# Tuning a nanobody against RIN2

The target was human Ras and Rab interactor 2 (RIN2).

Target sequence: FQNYLRVAFQEVNSGCTGKTLLVRPYITTEDVCQICAEKFKVGDPEEYSLFLFVDETWQQLAEDTYPQKIKAELHSRPQPHIFHFVYKRIKN

Starting nanobody, numbered sequentially like the target: QLQLQESGPGLVKPSETLSLTCTVSGGSISSRNYYWGWIRQPPGKGLEWIGHIYYSGNTYYNPSLKDRVTISVDTSKNQFSLKLSSVTAADTAVYYCARHRAWVLGRIPEFDYRGQGTLVTVSS

Predicted complex (target, then binder):
Amino acid sequence: FQNYLRVAFQEVNSGCTGKTLLVRPYITTEDVCQICAEKFKVGDPEEYSLFLFVDETWQQLAEDTYPQKIKAELHSRPQPHIFHFVYKRIKN
Amino acid sequence: QLQLQESGPGLVKPSETLSLTCTVSGGSISSRNYYWGWIRQPPGKGLEWIGHIYYSGNTYYNPSLKDRVTISVDTSKNQFSLKLSSVTAADTAVYYCARHRAWVLGRIPEFDYRGQGTLVTVSS
């Protein structure tokens, strides 16, 4: 059972880019951050984390949360929500 | 074992700021796996989630309260705090600090640890 997870990379020195990751259905946020550090070639991965942008607010995701569950929960709501998973620096 | 204890004044005058501290013992507030939150229960009413903070300082607040709420963390003291400004009698409640695992969009999360609670009365 495989899933896809779209993650945007936000960096001050470059534009926002995105990648679609092939992930296990129960991947943790910590594991997504490890994949993102490699895919986006960051040199200081401890300064980055995965964030959820939804309803014009940023939420830093704790390391043992499950992005695929969050996505499923947002999709199950009676009203649509536009949301993005964003790998970005923890500060700001 | 992890314990959370609320402290702060039990009486606050209207229009002033309610200020509470939660002291965490038996575990670290710097955990990367948990959020640290505040909930309250007004007399005769259900629980209301106020907001939470992650160890990094990133916060999320109940949209109905967000303009009056500040939650802060002090990792050196293993404490986190609540400030609620411009209080009225409607803010009289038992306030609890709590630890959460998951949180999305302002819903009350599942707590695995909660303090005993402290009554704060807003009165002249």

The structures and binding effects described here, however plausible, were computed rather than measured.

## The CDR3 loop and the contacts around RIN2's Q60

In trial 1, the V104→M mutation within the binder sharply decreased its predicted affinity for the target. V104, in the CDR3 loop, only grazed RIN2's Q59 and E73, yet with methionine there the nanobody could not be placed reliably. The longer side chain may have lacked room, but such light contacts do not explain so large a loss.

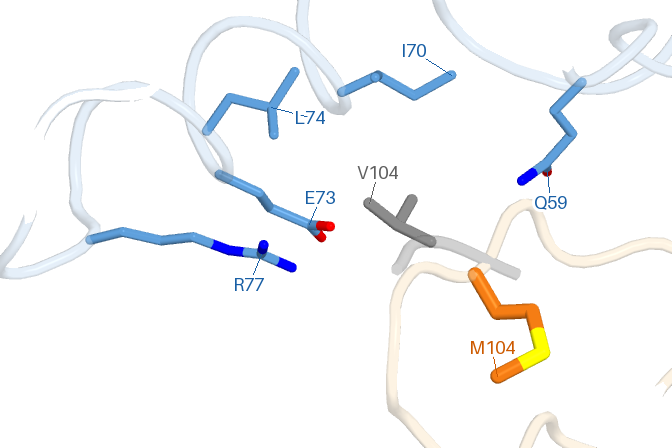
V104→M near RIN2's Q59 and E73, with the old side chain in gray, the new one in orange and target residues in blue. Each close-up shows one of several predicted models, with close polar atoms joined by dashes; some don't hold up in repeat predictions, and the text doesn't count them.

In trial 2, the Y35→N variant showed greatly reduced binding in the prediction. Y35, in CDR1, had hydrogen-bonded to the backbone of the target's Q60 and A62 while resting against A62. Asparagine left no dependable bound structure. It can form hydrogen bonds too, but was probably too short to span the same gap.

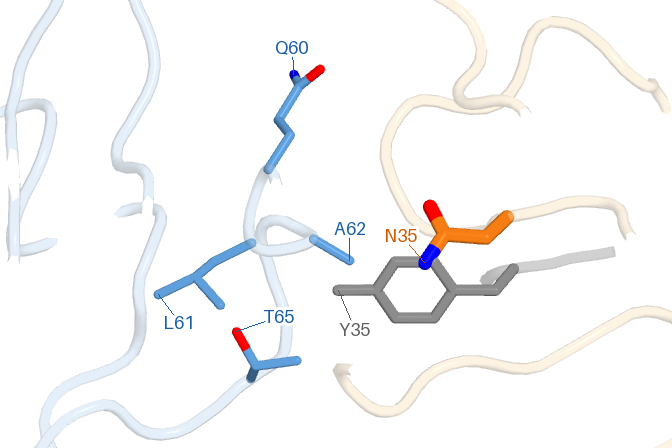
Y35→N beside the target's Q60, L61 and A62.

Trial 3 brought L105→M, which basically left predicted binding where it was. In CDR3, leucine lay against RIN2's V54, L74 and R77. Methionine kept V54, traded L74 for D55 and made a backbone hydrogen bond to R77, while the binder's V104 settled against the target's E73. Gains and losses apparently balanced, and leucine stayed.

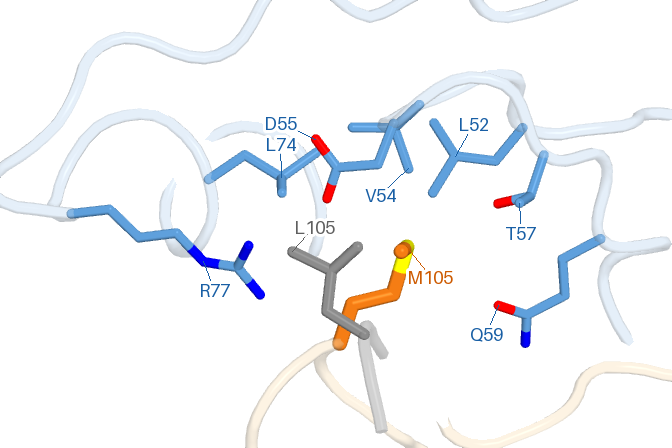
L105→M among RIN2's V54, D55, L74 and R77.

N58→Q, in trial 4, was predicted to be highly unfavorable for binding. This CDR2 asparagine had touched the target's F51 and Q60 and hydrogen-bonded to Q60. Glutamine carries the same amide one carbon farther out, yet it gave no convincing complex, suggesting that reach mattered as well as chemistry.

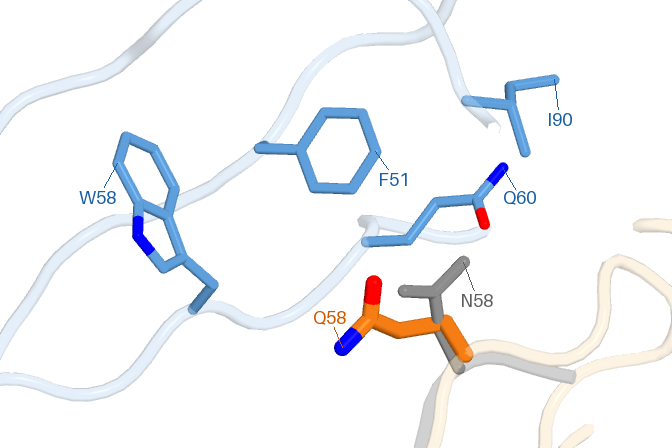
N58→Q with the target's F51, W58 and Q60.

Trial 5 compared V104→T with the best design so far, still the starting nanobody, and the better predicted binder was the starting nanobody by far. Valine's faint contacts with RIN2's Q59 and E73 gave way to an uncertain binding mode. Threonine has nearly valine's shape but is polar, whereas methionine is nonpolar but shaped differently. The loop may therefore need both compactness and hydrophobicity here.

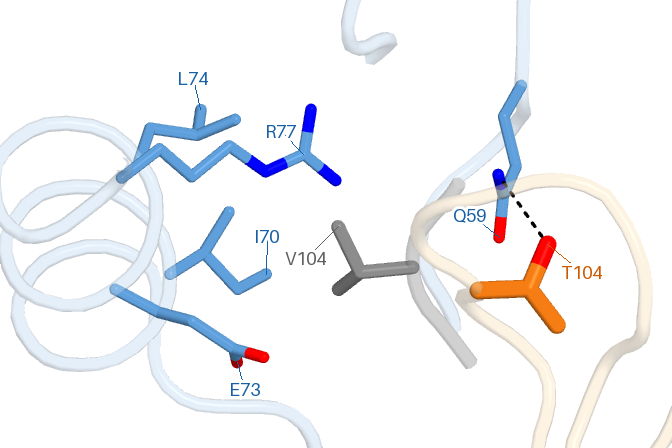
V104→T near RIN2's Q59, I70 and E73.

In trial 6, the binder's L105→Y mutation increased its predicted affinity. Like leucine, tyrosine lay against the target's V54 and L74. It also contacted D55, hydrogen-bonded to it and made a backbone hydrogen bond to R77. Methionine had reached D55 and R77 without benefit, so the advantage plausibly came from bonding to D55 while keeping L74, a job suited to a ring tipped with a hydroxyl. Y105 was carried forward.

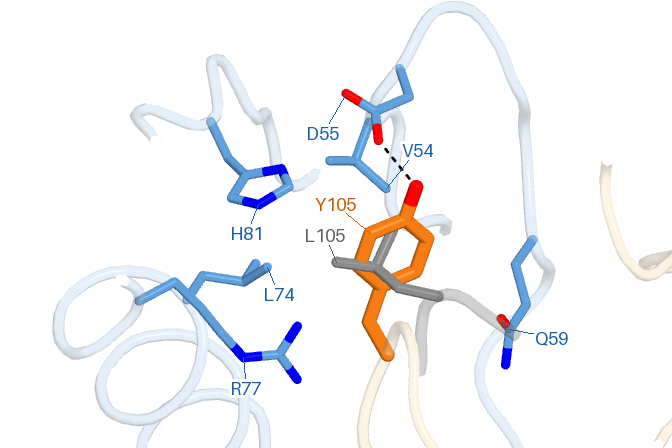
L105→Y among the target's V54, D55, L74, R77 and H81.

## Binder positions 102 and 52, at the margins of contact

The A102→R variant of trial 7 showed much weaker modelled binding than the best design so far, which now carried Y105. A102, in CDR3, had no consistent contact with RIN2, and arginine left the nanobody's placement in doubt. No lost alanine contact explains this, though a long, charged side chain might have crowded the loop.

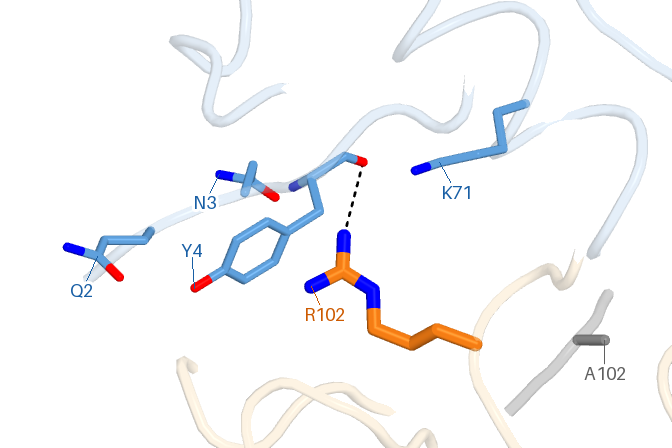
A102→R, with the earlier binder overlaid on the new pose, near RIN2's Q2, N3, Y4 and K71.

In trial 8, H52→Q moved computed binding essentially nowhere. The CDR2 histidine only brushed the target's Q59, whereas glutamine hydrogen-bonded to it. Hydrogen bonds also appeared from the binder's W103 to RIN2's E73, and from the binder's Y105 to RIN2's H81. Polar groups must give up water to pair with each other, which may be why these bonds brought no clear benefit. H52 stayed.

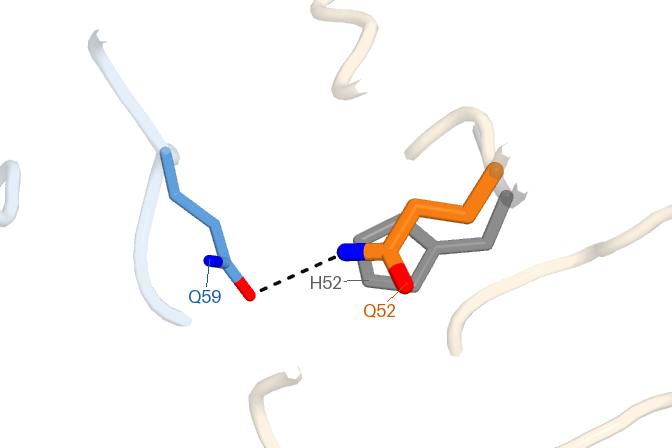
H52→Q beside the target's Q59.

A102→G, in trial 9, was favorable for predicted binding. Alanine had lacked a steady partner, and glycine made only glancing contact with RIN2's T65, hardly enough to explain the gain. Given the arginine result, a reasonable inference is that space was tight, or that glycine's flexible backbone let CDR3 sit more comfortably. G102 joined Y105 in the best design so far.

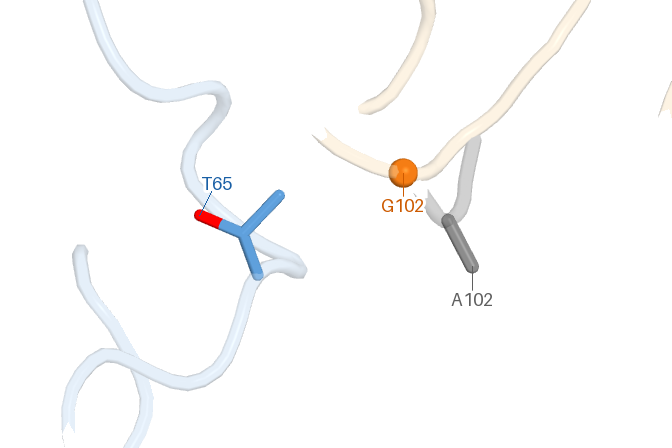
A102→G next to RIN2's T65.

## CDR2 position 56, facing RIN2's Q60

Trial 10 set S56→Q against the best design so far, and of the two, the existing design was predicted to bind far better. Serine had hydrogen-bonded to the target's Q60, but with glutamine no trustworthy complex emerged. Its polar group probably sat too far from the backbone to take over serine's role.

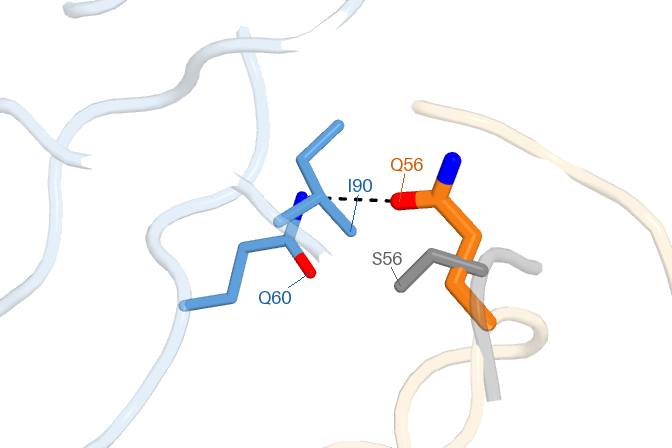
S56→Q with the target's Q60 and I90.

In trial 11, the S56→V mutation steeply lowered the binder's expected affinity. Valine is much shorter than glutamine, yet it too left the bound arrangement unresolved. Its side chain cannot replace serine's hydrogen bond to RIN2's Q60, so small size alone seemed insufficient.

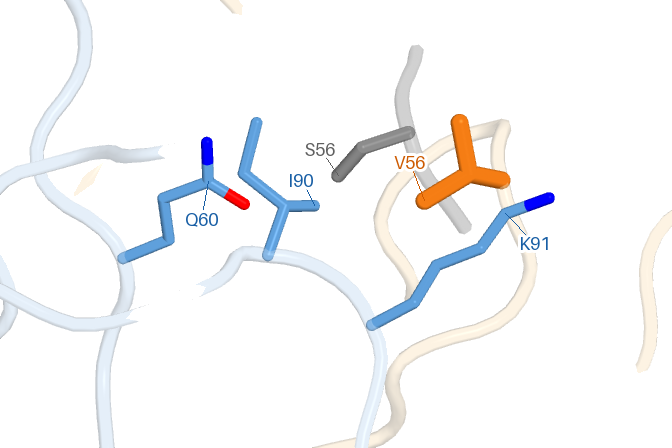
S56→V near RIN2's Q60, I90 and K91.

The S56→T variant of trial 12 showed improved predicted binding. Threonine preserved the hydrogen bond to the target's Q60 and added close contact with Q60 and I90. All three substitutions fit one reading: this position needed a hydroxyl near the backbone, and an extra methyl group helped as long as that hydroxyl remained. T56 was kept alongside G102 and Y105.

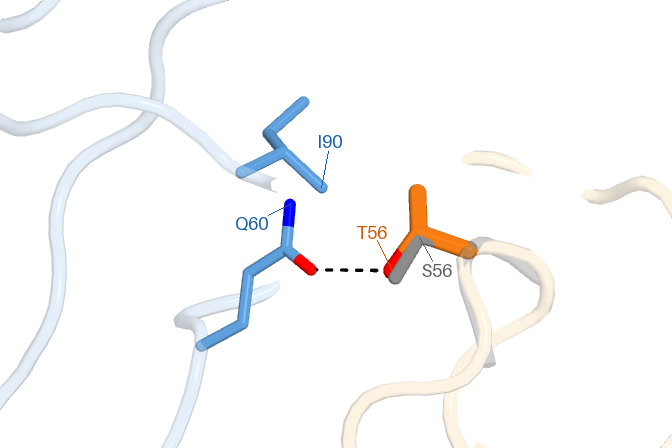
S56→T beside the target's Q60 and I90.

## The binder's tyrosines beside RIN2's A62

In trial 13, Y54→D pushed modelled binding far downward. The CDR2 tyrosine had lain against the target's Q60 and A62, and aspartate produced no well-defined complex. Replacing a broad ring with a short, charged group likely removed contact surface and made the spot costlier to bury.

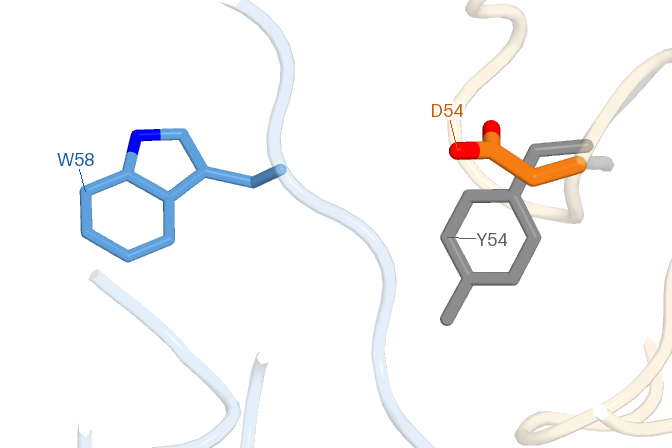
Y54→D, with the earlier binder overlaid on the new pose, near RIN2's W58.

Y35→W, in trial 14, was strongly unfavorable for computed binding. Tyrosine had touched the target's A62 and bonded to the backbone of Q60 and A62, whereas the tryptophan variant had no clear docking position. Tryptophan is aromatic but bulkier, and lacks the hydroxyl. Together with the asparagine result, this suggested a need for a hydroxyl held at tyrosine's reach.

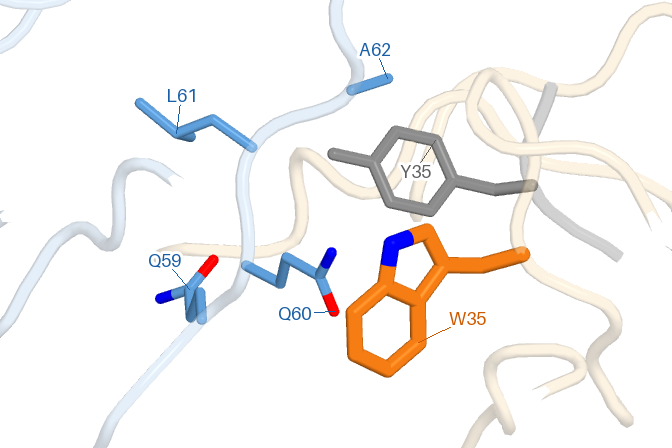
Y35→W beside the target's Q59, Q60, L61 and A62.

## What RIN2 wants from a binder

The best design overall combined S56→T, A102→G and L105→Y. It was predicted to bind far better than the starting nanobody, with a confidently modelled interface.

Final sequence: QLQLQESGPGLVKPSETLSLTCTVSGGSISSRNYYWGWIRQPPGKGLEWIGHIYYTGNTYYNPSLKDRVTISVDTSKNQFSLKLSSVTAADTAVYYCARHRGWVYGRIPEFDYRGQGTLVTVSS

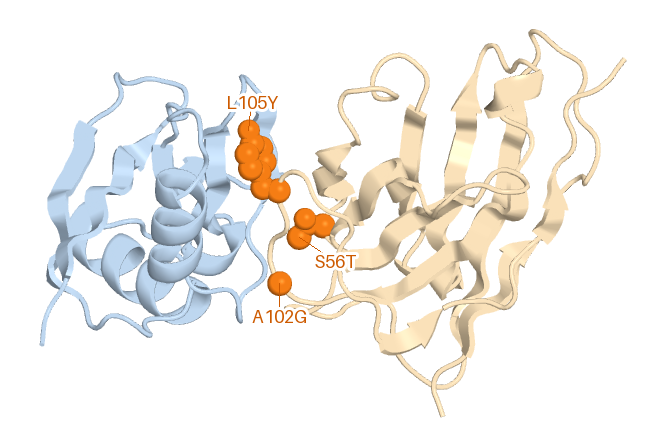
The final complex, with RIN2 in pale blue, the nanobody in pale orange and the mutations S56→T, A102→G and L105→Y as orange spheres.

The predictions favor a binder that holds RIN2's Q60 and A62 with closely fitted side chains: tyrosines at 35 and 54, a short hydroxyl-bearing residue at 56, preferably threonine, and asparagine at 58. At binder position 105 they favor tyrosine, which in the final model nestled among the target's V54, D55, L74, R77 and H81, its side chain hydrogen-bonding to D55 and H81.

The binder's W103 added hydrophobic contact with RIN2's L52 and I70, while its R32, R101 and R107 formed salt bridges with the target's E63, D64 and E73, respectively. These positions were never mutated, so their importance is inferred from the structure alone.

Within CDR3, the predictions also favor glycine at 102 and valine at 104, although both had little contact with the target. They argue against a bulky, charged residue at 102, a longer or polar one at 104, lengthening 56 or 58, removing the hydroxyl at 35 or 56, and trading the ring at 54 for a short acid.